User: The target is the bacterial large ribosomal subunit protein uL23: MSTIIKKPIITEKATAGNENGIFAFEVDRKANKLEIKRAVEKMYGVHIVDVRTLTYGGGKSSTKFTNRGVVEQKSRVWKKAIVTVAEGETIDLFNNF

The starting design is an 85-residue minibinder: SKERMKRLRNIMMELLELLSDYIQENGDPDGKYDYLMEETWEILMGMDADDEKKFEYYLKKLEDLVEKADDPVFKAMYERAKANN

This is the structural model for those sequences.
């Protein structure tokens, strides 16, 4: 419970979305939207106007359909949070090598 | 004009939540809905909010995904997301 925000999700394809005030984080699977909102606001000093959550890997599967056919998948269950910041604000995500 | 782009983003955000909810309730043994969630996410995060000319382009990308998936469940989710936004 002490670590709600695990890491930001940073991809080159997300650049336009980030400029629109939309940011994604991997979060604690047990965290609810209010907890996520408060954690992001505290960590980055911004106001969050919307939070959405998605659970990845929650489907039961020993195999997975993909564009390239069926592969065996050992699913890790994880939660993504999509946050929208108030107009005029932004989040600076750290850039790692 | 900005309202159309914002509406389209909200449709895709709701679609993502509907996909996630469906997987949690019903499973996803083929990984199909996980794949659709990832594709929808990539369209959403590639949208340039300040480029109104690209509204039709992003709308077409989303509708092509729905058509190519040829899945009544995903189609219903999309129609619901449109109706709610």
């Amino acid at each position: 419970m002490s670590t709600i925000i695990k890491k930001p999700i940073i991809t080159e394809k997300a650049t336009a979305g980030n400029e629109n005030g939309i940011f994604a984080f991997e979060v604690d699977r047990k965290a609810n939207k209010l907890e996520i909102k408060r954690a992001v606001e505290k960590m980055y000093g911004v106001h969050i106007v919307d939070v959405r959550t998605l659970t990845y890997g929650g489907g039961k599967s020993s195999t997975k359909f993909t564009n390239r056919g069926v592969v065996e998948q050992k699913s890790r269950v994880w939660k993504k949070a999509i946050v929208t910041v108030a107009e005029g604000e932004t989040i600076d995500l750290f850039n790692n090598f | 004009s900005k309202e159309r782009m914002k509406r389209l983003r909200n449709i895709m955000m709701e679609l993502l939540e509907l996909l996630s909810d469906y997987i949690q309730e019903n499973g996803d043994p083929d990984g199909k809905y996980d794949y659709l969630m990832e594709e929808t996410w990539e369209i959403l995060m590639g949208m340039d909010a300040d480029d109104e000319k690209k509204f039709e382009y992003y709308l077409k990308k989303l509708e092509d995904l729905v058509e190519k998936a040829d899945d009544p469940v995903f189609k219903a989710m999309y129609e619901r997301a449109k109706a709610n936004n």

What does the site look like?

Advisor: Two binder helices lie across the target's strands, where Ile22, Ala24, Leu54, Tyr56 and Ile82 offer a largely nonpolar surface. Around it are the target's positively charged Lys13, Lys33, Arg52 and Lys80, a helical stretch carrying Gly17 and Asn20, and a loop from Gly57 to Lys60. Every structure and binding effect here is a prediction, plausible perhaps, but not a measurement.

User: What happens with p.Asp34Glu?

Advisor: Asp34, on the binder's second helix, only grazes target Tyr56. Predicted binding is improved, and this candidate becomes the current lead, on which further changes are made. Glutamate rests against the tyrosine, probably because its extra methylene gives it the reach.

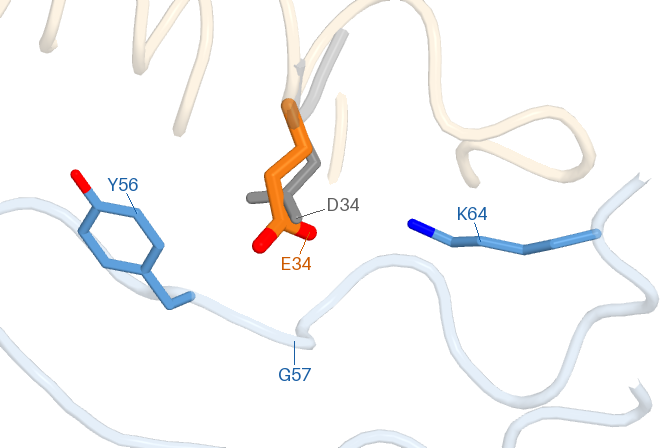
The p.Asp34Glu change near target Tyr56, Gly57 and Lys64, with the old side chain gray, the new one orange and target residues blue. These views use one predicted model apiece and draw its polar contacts as dashes; the text goes by what most predictions agree on, which may be fewer bonds.

User: And p.Trp41Lys?

Advisor: Trp41, on the second helix, covers target Ala24 and Ile82. Predicted binding is greatly reduced, so tryptophan stays. No reliable bound arrangement emerges, and a flexible, charged chain is presumably a poor substitute for a broad ring on this nonpolar patch.

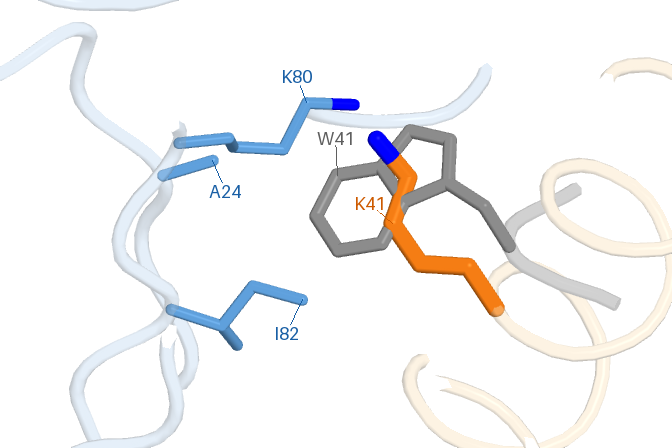
The p.Trp41Lys change with target Ala24, Lys80 and Ile82.

User: How does p.Asp28Leu + p.Ala49Ser fare?

Advisor: Both sit in binder loops. Asp28 lies against target Gly59, while Ala49 contacts target Asn20 and hydrogen-bonds to it through the backbone. The pair reduces predicted binding and is dropped. Leucine only skims target Gly59 and Lys60, and serine has a hydrogen bond to target Asn20 but loses the packing. Either change could be responsible.

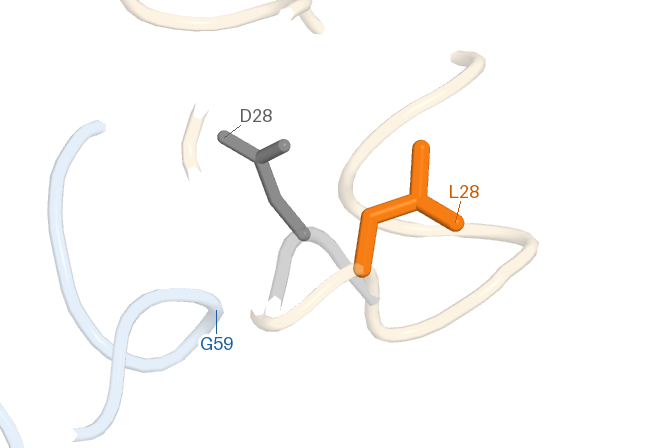
The p.Asp28Leu change beside target Gly59.

User: What about p.Glu34Gln?

Advisor: The current lead's Glu34 leans on target Tyr56. With glutamine, predicted binding is reduced, so glutamate remains. The amide makes only glancing contact with target Tyr56 and Gly57. Since the two side chains are similar in size, negative charge seems to matter along with length.

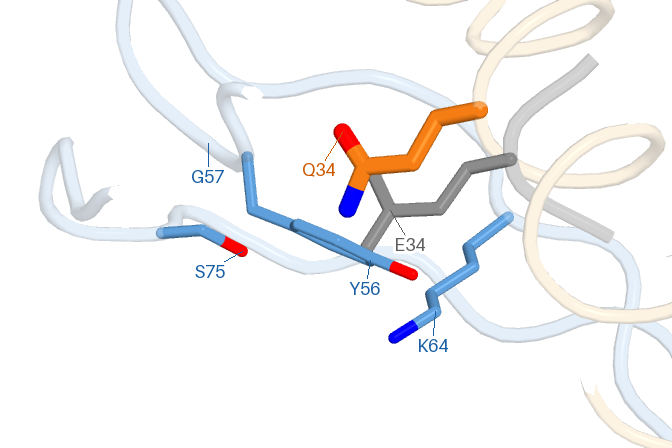
The p.Glu34Gln change among target Tyr56, Gly57, Lys64 and Ser75.

User: What does p.Glu34Lys + p.Met45Ile do?

Advisor: Glu34 meets target Tyr56. Met45, further along the second helix, nestles against target Ala14, Gly17 and Ile22, with a backbone-to-backbone hydrogen bond to that glycine. Predicted binding is sharply reduced, and neither change is kept. The binder cannot be placed with confidence. Charge reversal and a shorter, branched side chain may both hurt, but their effects are not separated.

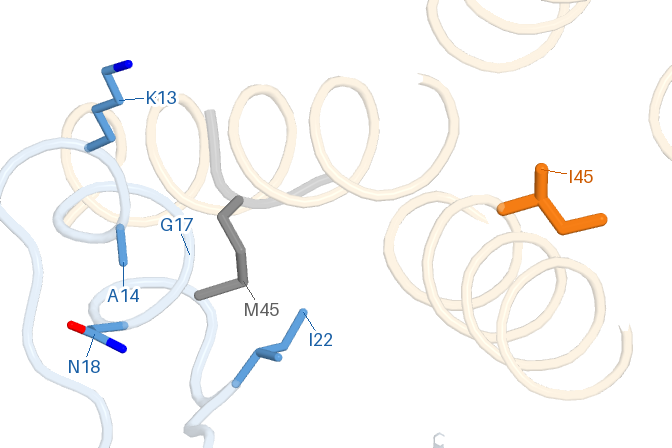
The p.Met45Ile change, overlaid on the earlier design's pose, with target Ala14, Gly17 and Ile22.

User: And p.Met13Ile?

Advisor: Met13, on the binder's first helix, spans target Ile22 and Arg52. This change reduces predicted binding and is set aside. Isoleucine keeps only the arginine contact. Binder Arg9 now reaches target Ile22, but binder Glu17 loses its hydrogen bond to the target's Thr53 backbone. A long, unbranched, nonpolar chain probably fits better.

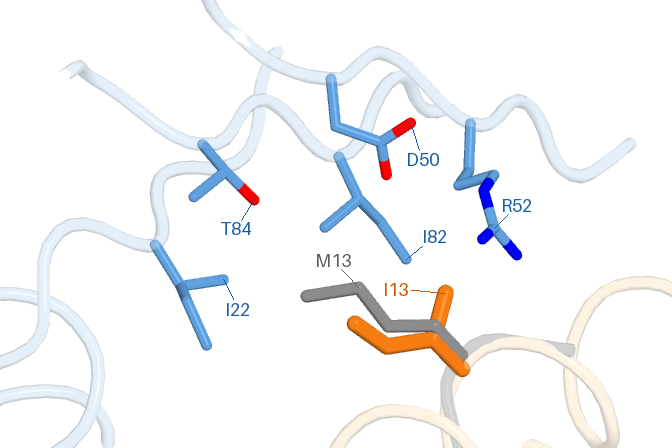
The p.Met13Ile change with target Ile22, Arg52 and Ile82.

User: What comes of p.Glu14Asp?

Advisor: Glu14, on the first helix, hardly engages target Arg52. Predicted binding improves, making this candidate the current lead. Aspartate forms a salt bridge with that arginine, likely because the shorter chain holds the same charge in a better position.

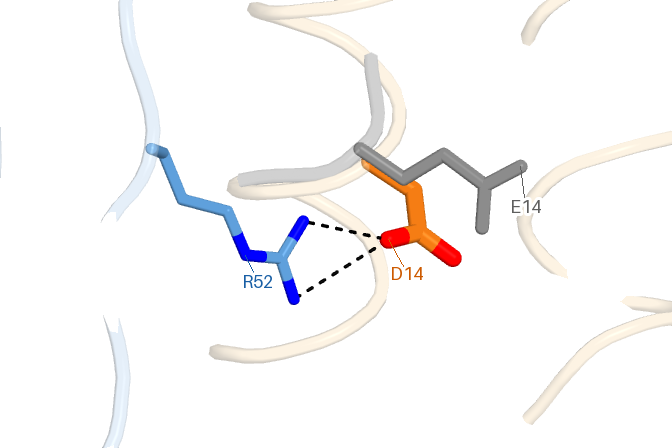
The p.Glu14Asp change beside target Arg52.

User: How about p.Ala49Lys?

Advisor: In the current lead, loop residue Ala49 just brushes target Asn20. Predicted binding is essentially unchanged, and alanine stays. Lysine lies along target Glu19 and Asn20, but added contact here appears to bring little.

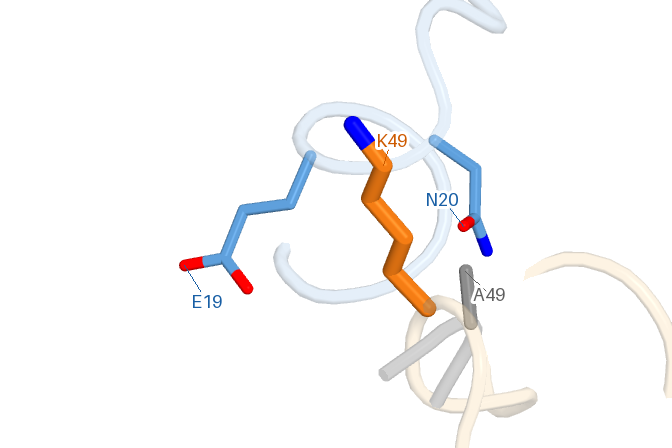
The p.Ala49Lys change with target Glu19 and Asn20.

User: What happens with p.Glu17Gln + p.Gln24Asn?

Advisor: Both are on the first helix. Glu17 forms salt bridges with target Lys33 and Arg52 and hydrogen-bonds to the target's Thr53 backbone, while Gln24 rests on target Thr55. Predicted binding is reduced, so the current lead stands. Gln17 hydrogen-bonds to target Lys33 and Thr53 but has neither salt bridge, and Asn24 scarcely reaches target Thr55. Binder Met13 also trades contact with target Ile22 for a backbone hydrogen bond to target Arg52. The lost charge is a plausible cause, though it is not isolated.

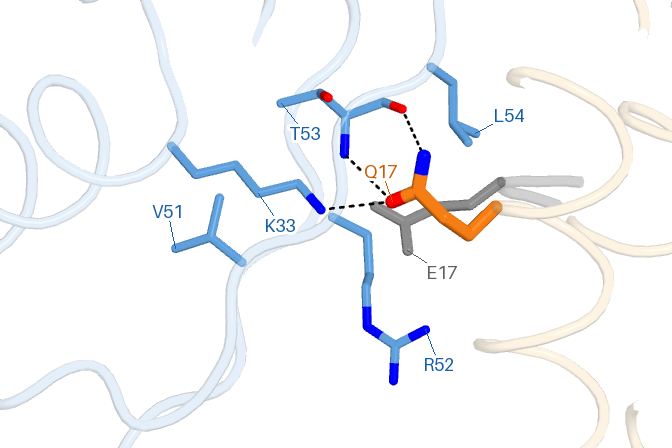
The p.Glu17Gln change with target Lys33, Arg52 and Thr53.

User: And p.Met37His?

Advisor: Met37, on the second helix, sits against target Leu54 and Tyr56. Histidine greatly reduces predicted binding and is not adopted. There is no dependable pose to inspect, but a rigid, polar ring may be unable to fill this space as pliable methionine does.

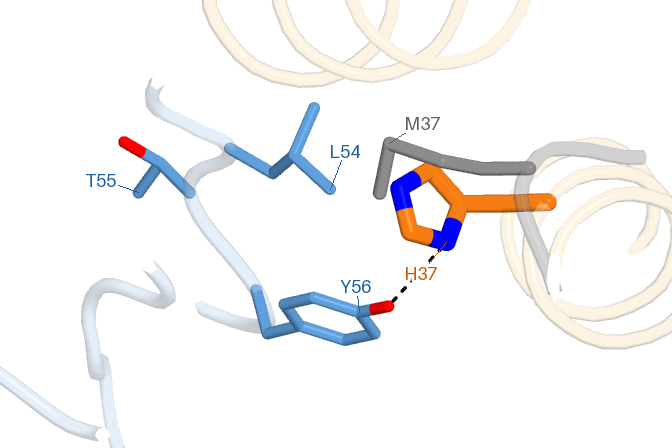
The p.Met37His change with target Leu54, Thr55 and Tyr56.

User: What does p.Leu16Met + p.Asp48Pro do?

Advisor: Leu16, on the first helix, contacts target Leu54, and loop residue Asp48 grazes target Ala16. Together the changes improve predicted binding, and both enter the current lead. Met16 reaches target Ile82 as well as Leu54, Pro48 lightly touches target Ala16 and Asn20, and binder Glu38 gains a salt bridge with target Lys80. Wider nonpolar coverage or a stiffer loop could explain it, so neither change gets sole credit.

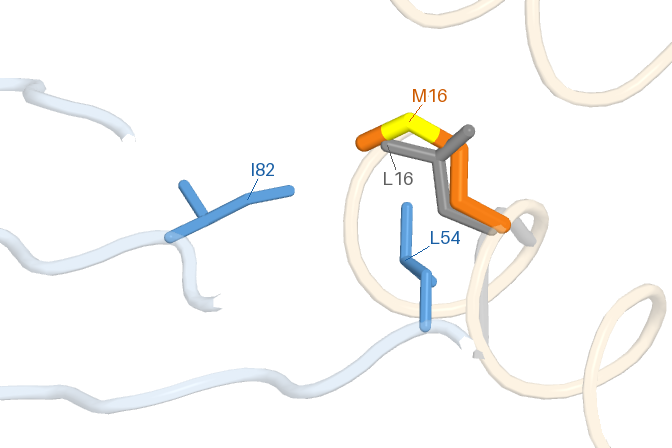
The p.Leu16Met change with target Leu54 and Ile82.

User: How does p.Ala49Glu fare?

Advisor: Ala49 still has only a faint contact with target Asn20. The change leaves predicted binding about the same and is not carried forward. Glutamate packs against that asparagine and bonds to it through the binder backbone. With either charge tolerated, this position looks permissive.

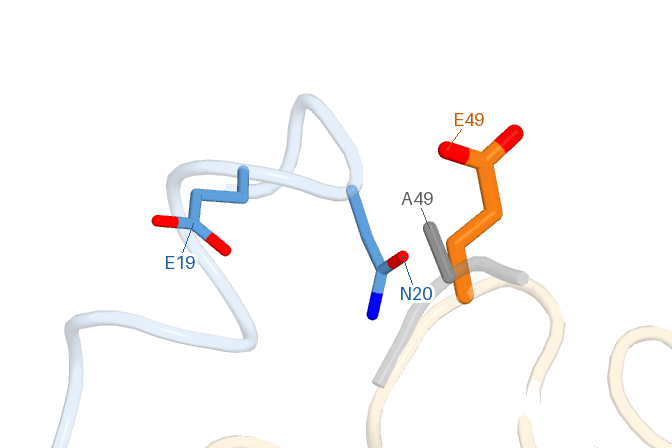
The p.Ala49Glu change with target Glu19 and Asn20.

User: What about p.Glu17Lys + p.Met47Val?

Advisor: Glu17 pairs with target Lys33 and Arg52 and bonds to target Thr53, while the backbone of loop residue Met47 hydrogen-bonds to target Asn20. Predicted binding is heavily reduced, and the pair is discarded. Valine preserves the backbone bond, but Lys17 merely skims target Thr53 and Leu54, and binder Met13 loses contact with target Ile82. Placing a positive charge beside two others is the likelier cause, although valine may contribute.

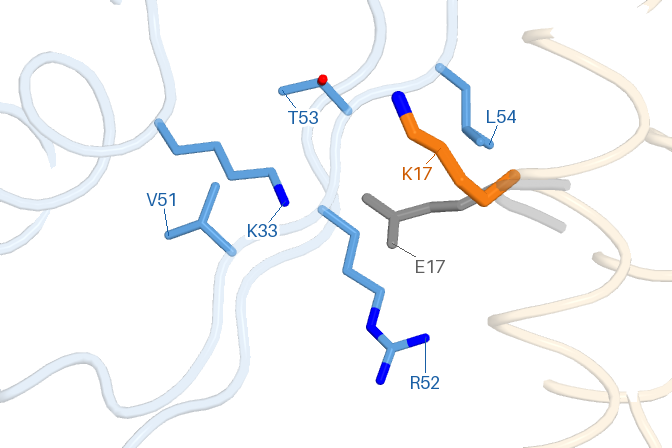
The p.Glu17Lys change with target Lys33, Arg52, Thr53 and Leu54.

User: And p.Leu44Pro?

Advisor: Leu44, on the second helix, makes marginal contact with target Ile22. Predicted binding is greatly reduced, so leucine is retained. Proline has no consistent target contact, though binder Arg9 picks up target Ile22 and binder Trp41 adds target Ala14 and Lys80. These contacts do not explain the drop. Proline lacks a backbone amide hydrogen and may distort the helix.

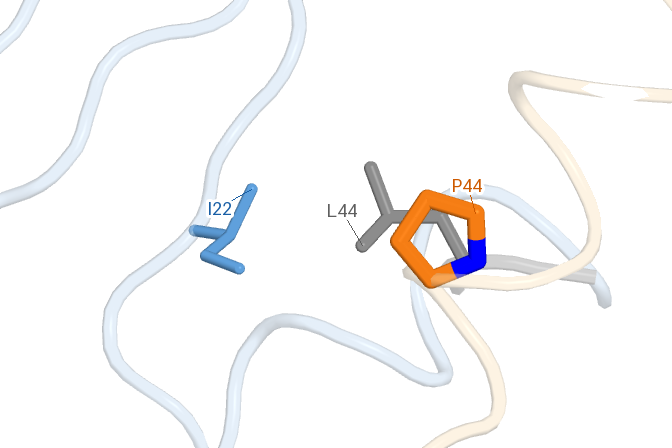
The p.Leu44Pro change beside target Ile22.

User: What comes of p.Ser20Asn?

Advisor: Ser20, on the first helix, touches target Leu54 and hydrogen-bonds to the target's Thr55 backbone. There is no clear shift in predicted binding, and serine stays. Asparagine makes both contacts too, which probably explains the tolerance. Elsewhere, binder Trp41 gains target Ile22, while binder Glu17 loses its bond to target Thr53.

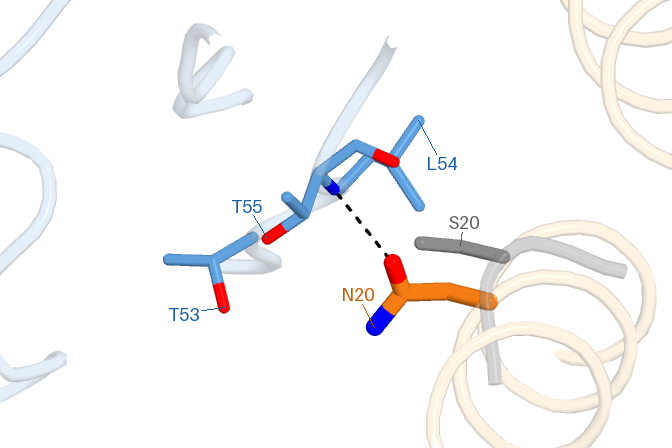
The p.Ser20Asn change with target Thr53, Leu54 and Thr55.

User: How about p.Met37Ser?

Advisor: Met37 bridges target Leu54 and Tyr56. Serine reduces predicted binding and is not kept. It touches and hydrogen-bonds to the tyrosine but gives up the leucine. Again, binder Trp41 gains target Ile22 and binder Glu17 loses its bond to target Thr53. Taken with histidine, this suggests the position needs flexible, nonpolar bulk.

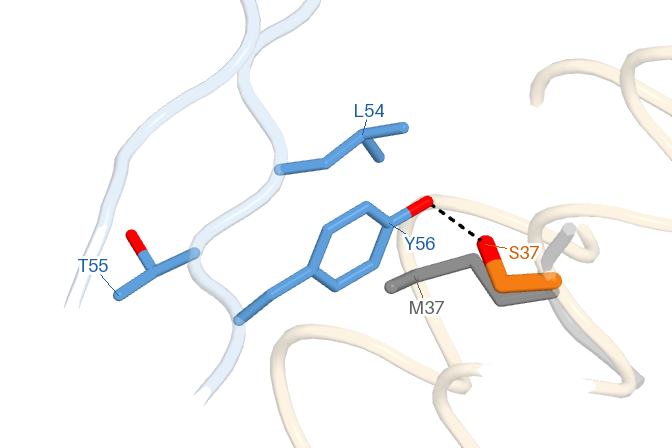
The p.Met37Ser change with target Leu54, Thr55 and Tyr56.

User: What happens with p.Met13Glu?

Advisor: In the current lead, Met13 contacts target Ile22, Arg52 and Ile82. Predicted binding is reduced, so methionine remains. Glutamate lies against target Arg52 and forms a salt bridge with it, but loses both isoleucines and approaches the negative target Asp50. Repulsion and lost nonpolar contact probably outweigh the new pairing.

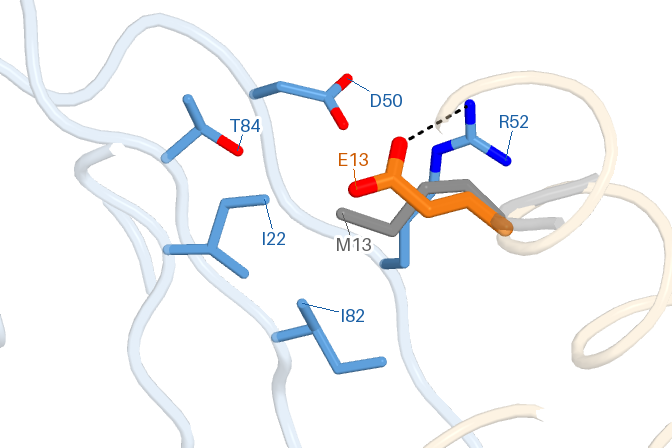
The p.Met13Glu change among target Ile22, Asp50, Arg52 and Ile82.

User: And p.Asp28Ile?

Advisor: Loop residue Asp28 now sits at the fringe of target Gly59 and Lys60. This candidate has reduced predicted binding and is passed over. Isoleucine makes the same faint contacts, so they offer no explanation. Aspartate may better suit the loop's shape or the target's positive charge.

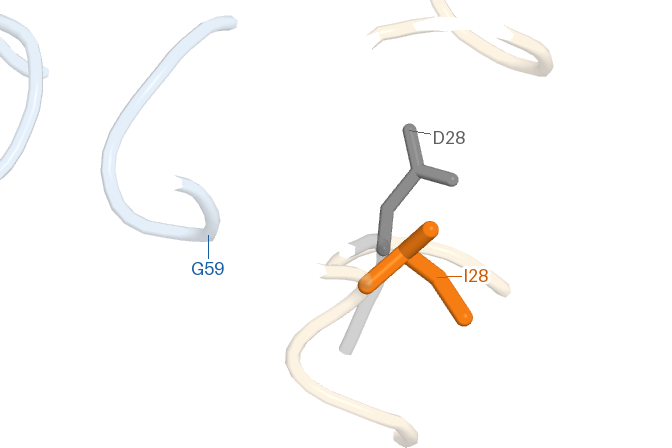
The p.Asp28Ile change beside target Gly59.

User: What does p.Asn10Ser do?

Advisor: Asn10, on the first helix, only brushes target Arg52. Predicted binding is effectively unchanged, and the current lead holds. Serine's contact is equally slight, suggesting a peripheral position, while binder Ala49 settles against target Asn20.

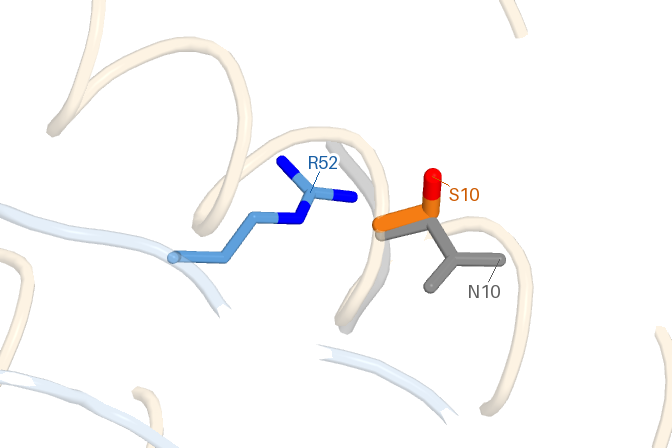
The p.Asn10Ser change beside target Arg52.

User: Which candidate ranks highest overall?

Advisor: It is the one carrying p.Glu14Asp + p.Leu16Met + p.Asp34Glu + p.Asp48Pro. Its predicted binding is greatly improved over the start, and its interface is modelled with confidence. Its sequence is: SKERMKRLRNIMMDLMELLSDYIQENGDPDGKYEYLMEETWEILMGMPADDEKKFEYYLKKLEDLVEKADDPVFKAMYERAKANN

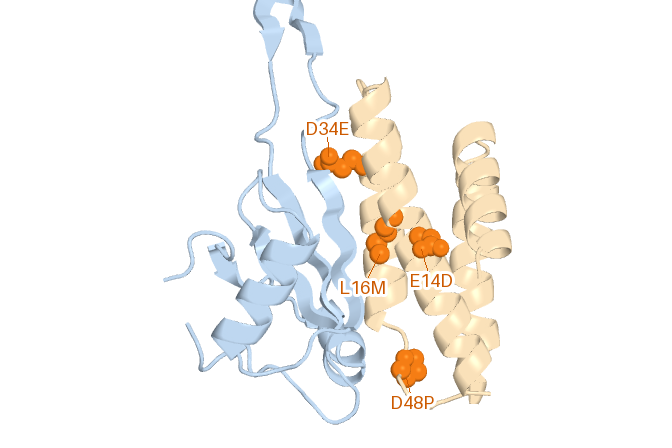
The whole complex, with the target pale blue, the binder pale orange and side chains that differ from the start as orange spheres.

User: What does this target want from a binder?

Advisor: The predictions favor a nonpolar core on two intact helices. Binder Trp41 supplies a broad ring over target Ala24 and Ile82. Flexible methionines at binder positions 13 and 37 cover target Ile22, Ile82, Leu54 and Tyr56. Binder Met16 and Met45 extend that surface, though neither position is changed alone.

Around the core, they favor acidic side chains of suitable length. Binder Asp14 pairs with target Arg52, binder Glu17 with target Lys33 and Arg52, binder Glu38 with target Lys80, and binder Glu42 with target Lys13. Binder Glu34 reaches target Tyr56 and the Gly57 backbone. A small polar residue at binder position 20 bonds to the target's Thr55 backbone, while binder positions 10 and 49 allow some variety.

They disfavor polar or charged replacements in the core, branching at binder position 13, proline at 44, nonpolar residues at 28, and loss of the negative charge at 34 and probably 17. An added contact does not by itself improve predicted binding, especially when it costs nonpolar packing.